User: A lysine on a short helix stands out at this site on the glycine cleavage system H protein from Gammaproteobacteria. How does a nanobody meet it?

Target: MSNLPPQLRYTESHSWVIFEDDVLLVGITDYAQNALGDIVFVESPEDGMHYQQGQQIGMIESVKTGSDIYAPVTGKVVDVNEALINSPELINEDPYSAWIYKILPASKVEIEQLLTAKDYLNLINKN

Starting nanobody: EVQLVESGGGLVQAGGSLRLSCAASGFTFSSKAMYWYRQAPGKEREWVAAISSSGDTAYADSVKGRFTISRDNSKNTVYLQMNSLKPEDTAVYYCNVAIFLRGVEYIDYWGQGTQVTVSS

In silico complex, binder last:
């Protein structure tokens, strides 16, 4: 079973978000990192660039496959996690500590539209 | 009792400049991102600019390069310097803060707005 912290919000593309101070931290879920396997590369978004909700913002590659990552909300990227340049396996070790980027949200209402842990659990359960 | 009071709006010719101010009280201003939105008649309210507590700024494409958001934490005030104004910038401009609670929960607070009218 995937660990799903209840205070996070989730996307259909397997991102998680939480506020830290006045910006959102964004990463991928435990479900996503398990499905990918050993992660070898993270193409982070460009620090300082603006993205629309649902726009491709980066990519994650594992030994077997790659997966695009998508912006959870409209906003500006204000930080990227440089530890993932040399240590992308941190995502496998603890996906909810291994944030990929921080985004300053433009449209805060988009956050309320994201999935709760319960709704995301229903999404990833295939019954 | 969060309060946001906008000022500095008015009538200006196209190509002109205005500087909006928003005086804030009732929260720890220095720890919060501040936002400007605008609403033209018959349109939905739209985001214009944001500034984080650390000073990172972001702008809507329609205003990038012409508008500058800034803050003065000693005065609990956020500003919007609007240059090269166009008739399309005519709107009521609103100052906004979100007070974040837990996880992704927040409460929005809005000022009453200040009218900007740009004549051709």
């Amino acid at each position: 079973m995937s660990n799903l912290p209840p205070q996070l919000r989730y996307t259909e593309s397997h991102s998680w978000v939480i506020f830290e101070d006045d910006v959102l931290l964004v990463g991928i879920t435990d479900y996503a990192q398990n499905a990918l396997g050993d992660i070898v590369f993270v193409e982070s978004p460009e620090d300082g660039m603006h993205y629309q909700q649902g726009q491709q913002i980066g990519m994650i590659e594992s030994v077997k496959t790659g997966s695009d990552i998508y912006a959870p909300v409209t906003g500006k990227v204000v930080d990227v996690n440089e530890a993932l340049i040399n240590s992308p396996e941190l995502i496998n070790e603890d996906p909810y500590s291994a944030w990929i980027y921080k985004i300053l949200p433009a449209s805060k209402v988009e956050i309320e539209q994201l999935l709760t842990a319960k709704d995301y659990l229903n999404l990833i359960n295939k019954n | 009792e969060v309060q946001l009071v906008e000022s500095g709006g008015g009538l200006v010719q196209a190509g002109g400049s205005l500087r909006l101010s928003c005086a804030a009280s009732g929260f720890t201003f220095s720890s919060k991102a501040m936002y400007w939105y605008r609403q033209a008649p018959g349109k939905e309210r739209e985001w214009v600019a944001a500034i984080s507590s650390s000073g990172d700024t972001a702008y809507a494409d329609s205003v990038k390069g012409r508008f500058t958001i800034s803050r003065d934490n000693s005065k609990n005030t956020v500003y919007l310097q609007m240059n090269s104004l166009k008739p399309e910038d005519t709107a009521v401009y609103y100052c906004n803060v979100a007070i974040f609670l837990r996880g992704v929960e927040y409460i929005d607070y809005w000022g009453q707005g200040t009218q900007v009218t740009v004549s051709s």

Advisor: That lysine, target K108, forms a salt bridge with binder D108 and hydrogen bonds with binder Y37 and N96. Nearby, CDR1 and CDR2 meet target D22 and a strand surface around K76 and L104. Numbering runs sequentially along each chain, without an antibody scheme. All structures and effects here are unverified predictions from a model.

User: In the first trial, does the binder with A58I and V104G hold the target less or more avidly?

Advisor: More avidly, by prediction. In CDR2, A58 touches only target K76, whereas isoleucine also reaches H50, G75 and L104, plausibly burying more surface. In CDR3, glycine gives up valine's packing against target R9, V17 and I111, and neighbouring G103 loses its backbone bond to target F19. Neither substitution is isolated, and both enter the parent sequence, the best design so far.

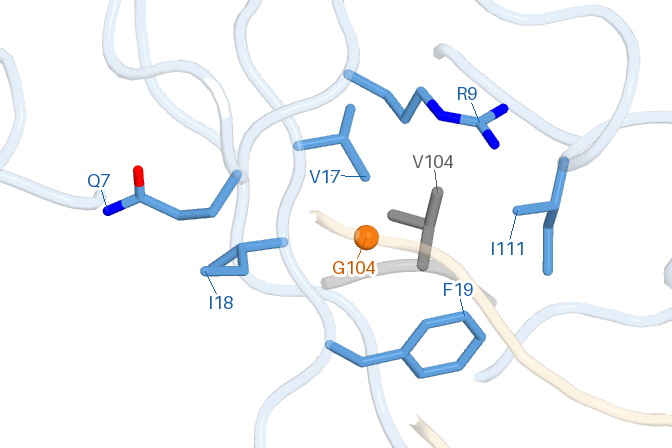
V104G near target R9, V17 and I111, with the old side chain gray, the new orange and target residues blue. The close-ups each come from a single predicted structure, whose polar contacts are dashed; a bond that most other predictions lack is treated as absent in the text.

User: Say we introduce A33R, S52Y and Y106H. Gain, loss or no real change?

Advisor: A large predicted loss, with no reliable docking. In the parent sequence, small A33 and S52 lie against target D22 and L104, so bulkier replacements may crowd them. Histidine may also fail to reproduce Y106's hydrogen bonds to target K108 and E112.

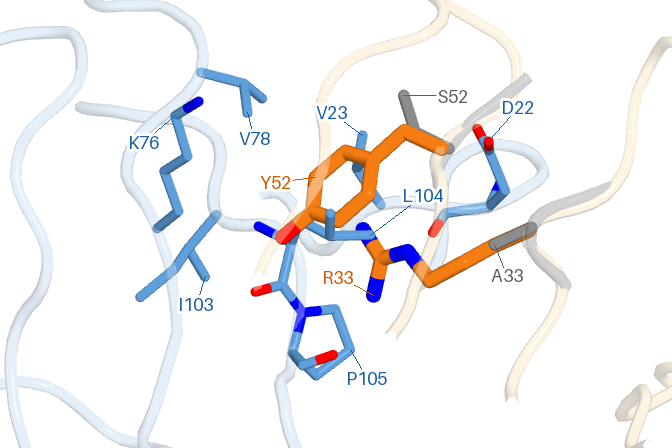
A33R and S52Y laid onto the parent's pose, near target D22 and L104.

User: Characterise the effect of S54K, I58A and G104L.

Advisor: Strongly unfavourable in the model. CDR2 position 54 makes no lasting contact as either residue. Alanine at 58 retreats to target K76 alone, while leucine at 104 gains target R9, F19 and I111. This roughly reverses the first trial, suggesting that packing at 104 does not make up for losing it at 58.

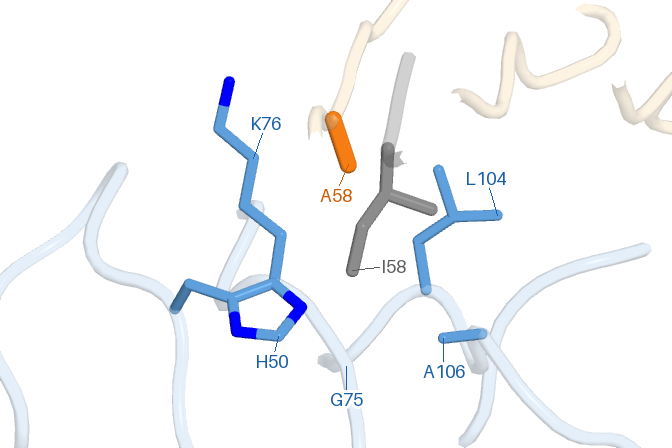
I58A beside target H50, G75, K76 and L104.

User: Do Y35D and D108E weaken or strengthen the grip?

Advisor: They are expected to weaken it greatly. Y35, in CDR1, normally bonds to the backbone of target P105 and rests against K108, the partner of binder D108. Both new carboxylates instead pair with target K76 in a different pose, so these new salt bridges come at the expense of the original arrangement.

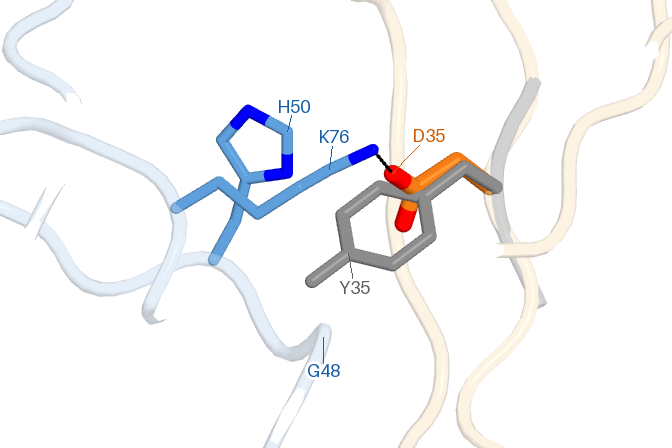
Y35D near target H50 and K76, with the old binder laid onto the new pose.

User: Could D56M, F100I and G104E boost avidity?

Advisor: No, they likely reduce it sharply, and the model finds no convincing complex. Methionine cannot keep the salt bridge from CDR2's D56 to target K76. In CDR3, isoleucine replaces the ring lying on target F19, and glutamate adds charge where glycine only grazes the target. Any of these could contribute.

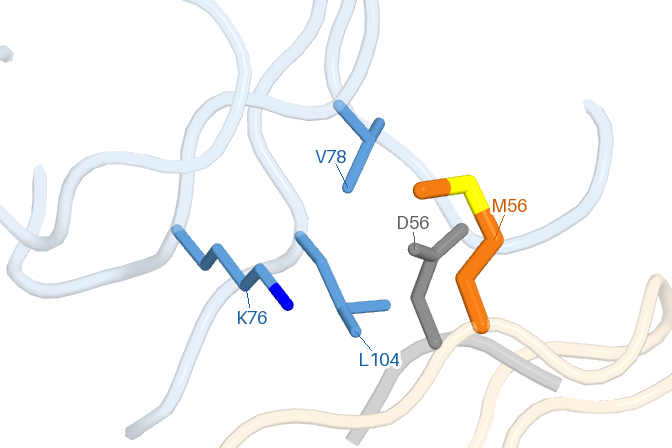
D56M near target K76, V78 and L104.

User: Tell me if Y35K and G104P compromise binding.

Advisor: Yes, severely, according to the prediction, which gives no dependable pose. Lysine puts a positive charge where tyrosine rests on target K108, inviting repulsion. Proline may restrict a CDR3 backbone that glycine leaves flexible.

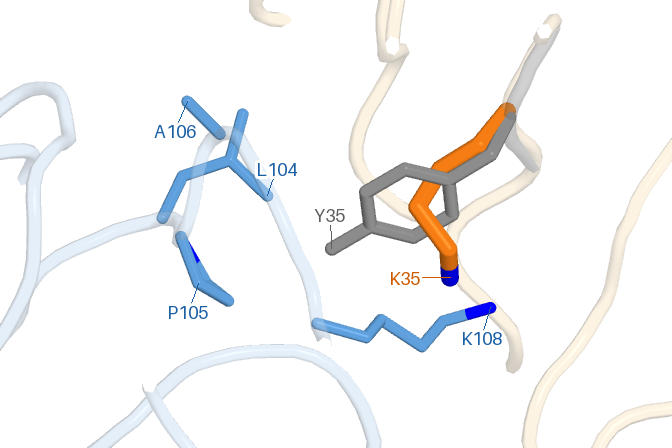
Y35K laid onto the parent's pose, near target P105 and K108.

User: Does a variant with A33D, S52N and S53V bind less or more avidly?

Advisor: Far less avidly in the model, with its placement uncertain. Aspartate at 33 would face the like charge of target D22, and valine lacks the hydroxyl that S53 offers that residue. Asparagine also adds polar bulk beside target L104.

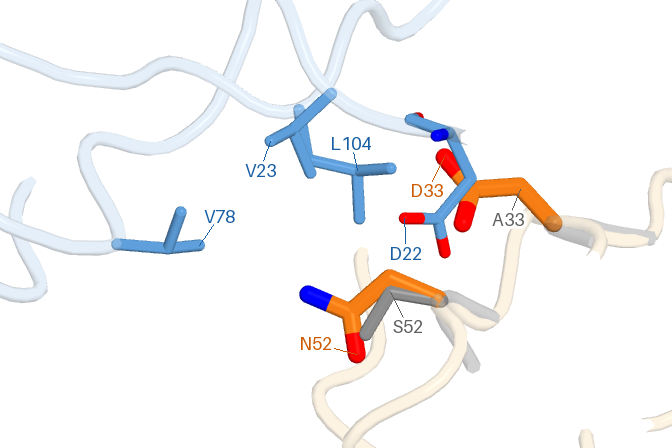
A33D and S52N laid onto the parent's pose, near target D22 and L104.

User: Say we make G103F and G104S. Gain or loss?

Advisor: A predicted loss. These CDR3 glycines only brush the target around Q7. Phenylalanine now leans on Q7 and serine bonds to its backbone, so the contacts do not explain the decline. The loop may need glycine's flexibility.

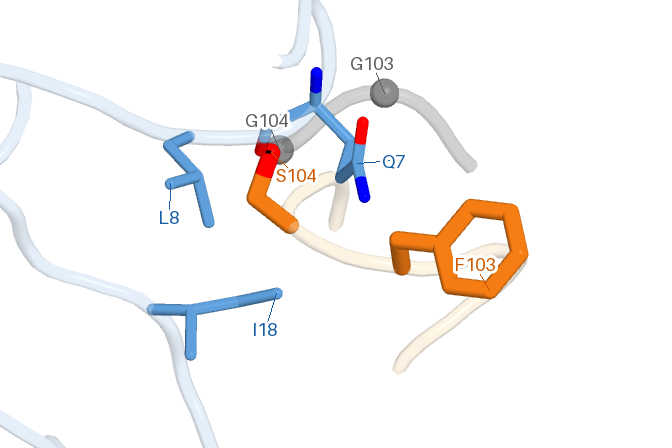
G103F and G104S near target Q7, L8 and I18.

User: What is the effect of S31N, T57S and D108Y?

Advisor: Very unfavourable, as computed, and no pose is trustworthy. Binder S31 and T57 only skim the target, near D22 and K76 respectively. Tyrosine at 108 removes the salt bridge to target K108, making it the likeliest cause, though it is not tested alone.

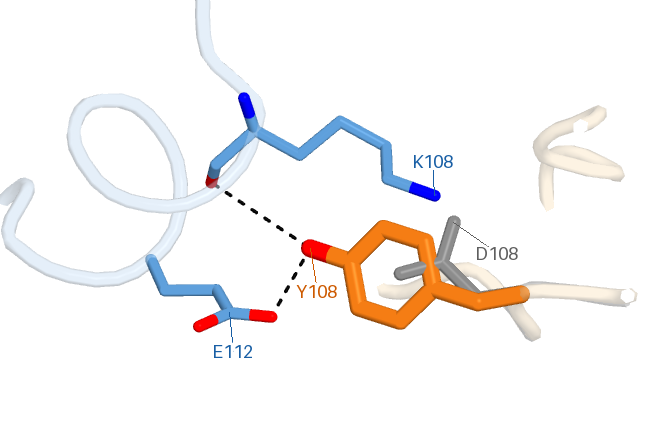
D108Y near target K108 and E112.

User: Do V97E and A98Q loosen or tighten the hold?

Advisor: They are predicted to loosen it. In CDR3, V97 has no stable target contact, and glutamate only just reaches target K108, without a salt bridge. Glutamine lies against that lysine as alanine does. The contacts offer no clear reason for the drop.

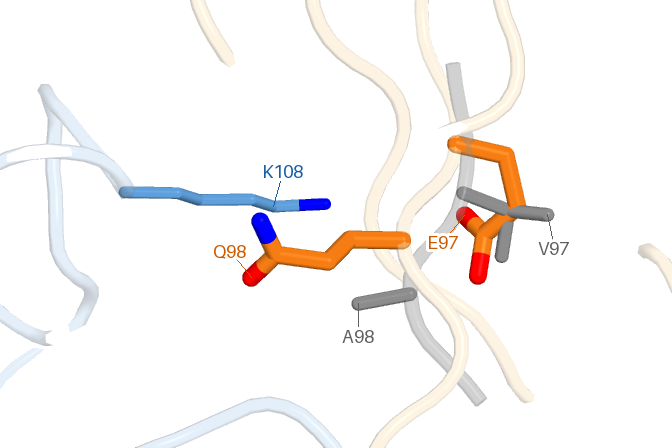
V97E and A98Q beside target K108.

User: Could S31Q and Y35W improve binding?

Advisor: Yes, they likely do. Tryptophan keeps tyrosine's contact with target K108, adds packing on P105, and hydrogen bonds to the backbone of both P105 and A106. Its broad ring and NH donor seem to suit this exposed backbone, although binder W47 and Y106 each lose a hydrogen bond. Q31 remains peripheral, so W35 is the more plausible contributor. Both join the parent sequence.

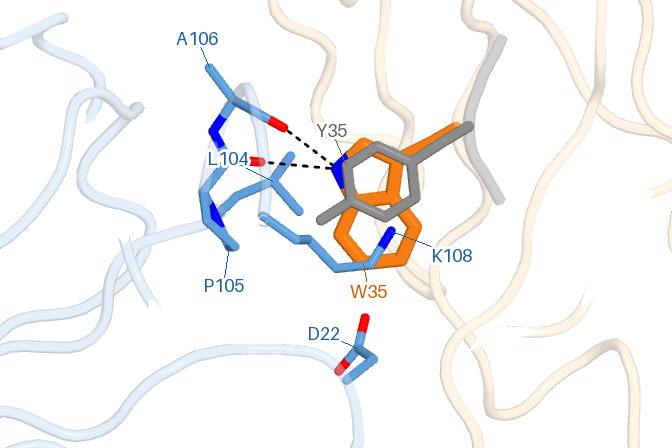
Y35W beside target P105, A106 and K108.

User: Tell me whether A33N and G104T harm binding.

Advisor: Yes, the predicted harm is large. Asparagine bonds to the backbone of target D22 and touches L104, while threonine packs against target R9, V17, F19 and I111. Despite these and other gains, binder W35 loses its packing on target P105, and Y37 and S53 lose bonds to target K108 and D22. The added contacts may be pulling the binder off more valuable ones.

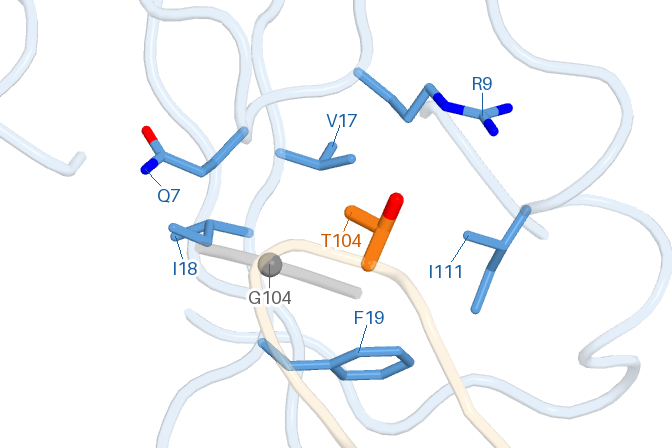
G104T near target R9, V17, F19 and I111.

User: With W35E, N96E and G104F, is binding less or more avid?

Advisor: Much less avid, by prediction, with no settled pose. Glutamate at 35 discards the ring covering target P105 and K108. At 96 it replaces a neutral hydrogen-bond partner of K108, perhaps concentrating too much negative charge there alongside binder D108. Phenylalanine adds bulk at the lightly engaged position 104.

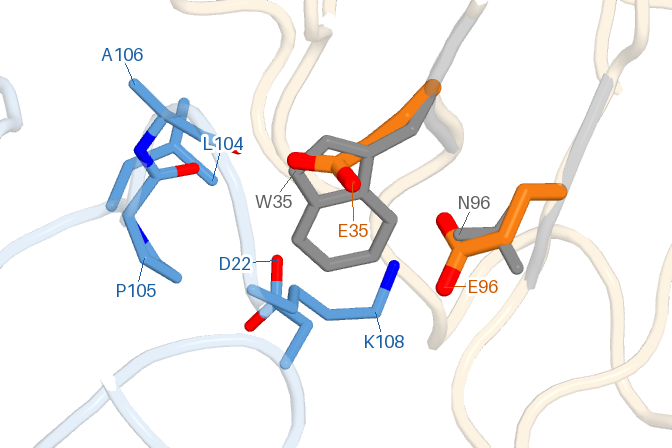
W35E and N96E laid onto the parent's pose, near target P105, A106 and K108.

User: Suppose we try W35M, I58Y and G104S. Gain or loss?

Advisor: A heavy modelled loss, without a credible complex. Methionine has neither tryptophan's ring nor its donor for the target backbone. Tyrosine may be too large for isoleucine's place between target H50 and L104, and serine again removes the flexible glycine.

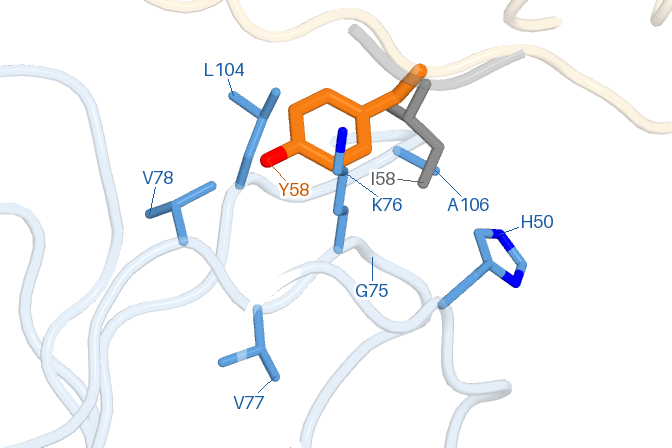
I58Y laid onto the parent's pose, near target H50, K76 and L104.

User: Characterise the effect of S53Y, I58L and F100Q.

Advisor: Favourable: predicted binding improves. Glutamine trades phenylalanine's packing for hydrogen bonds to the backbone of target F19 and D21. Leucine keeps target H50, G75 and K76 while exchanging L104 for A106. Y53 loses serine's bonds to target D22, but binder K32 gains a salt bridge and A33 a backbone bond to it, which may compensate. Credit cannot be divided, and all three pass into the parent sequence.

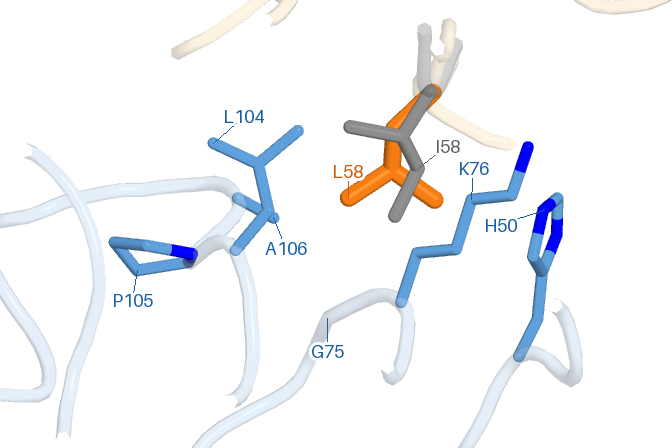
I58L among target H50, G75, K76, L104 and A106.

User: Do K32R and W35F weaken or strengthen the grip?

Advisor: They are predicted to weaken it drastically, leaving the pose unresolved. Arginine keeps the charge that pairs with target D22 but changes its geometry. Phenylalanine stays aromatic yet has no side-chain donor for the backbone of target P105 and A106. Either could be responsible.

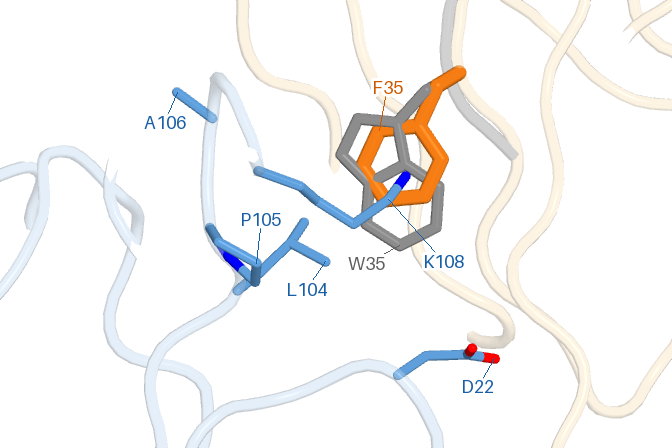
W35F laid onto the parent's pose, near target D22, P105, A106 and K108.

User: Which design comes out best, and what does this target want?

Advisor: The best carries S31Q, Y35W, S53Y, A58L, F100Q and V104G. It is predicted to bind far better than the start, with a confidently modelled interface.

Final nanobody: EVQLVESGGGLVQAGGSLRLSCAASGFTFSQKAMWWYRQAPGKEREWVAAISYSGDTLYADSVKGRFTISRDNSKNTVYLQMNSLKPEDTAVYYCNVAIQLRGGEYIDYWGQGTQVTVSS

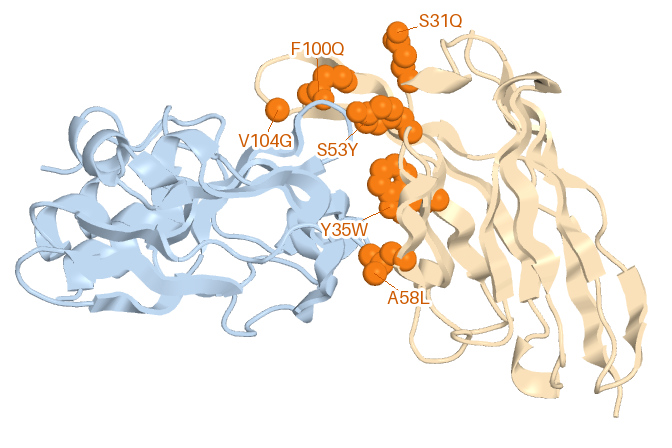
The final complex, with the target pale blue, the binder pale orange and side chains differing from the start as orange spheres.

The predictions favour surrounding target K108 with binder D108, N96, Y37 and Y106, plus a small A98. Binder position 35 does best with an aromatic hydrogen-bond donor, especially tryptophan, against target P105 and A106. Position 58 suits leucine or isoleucine on the H50, G75 and K76 surface, with binder D56 pairing with that lysine. Target D22 is served by binder K32 and a small A33, and the backbone of target F19 and D21 by binder Q100.

The predictions disfavour charged or non-aromatic residues at binder position 35, larger residues at 33 and 52, loss of D108, and replacement of glycine at 104, even when that adds contacts. Because the substitutions come in groups, these preferences are inferred from patterns across trials.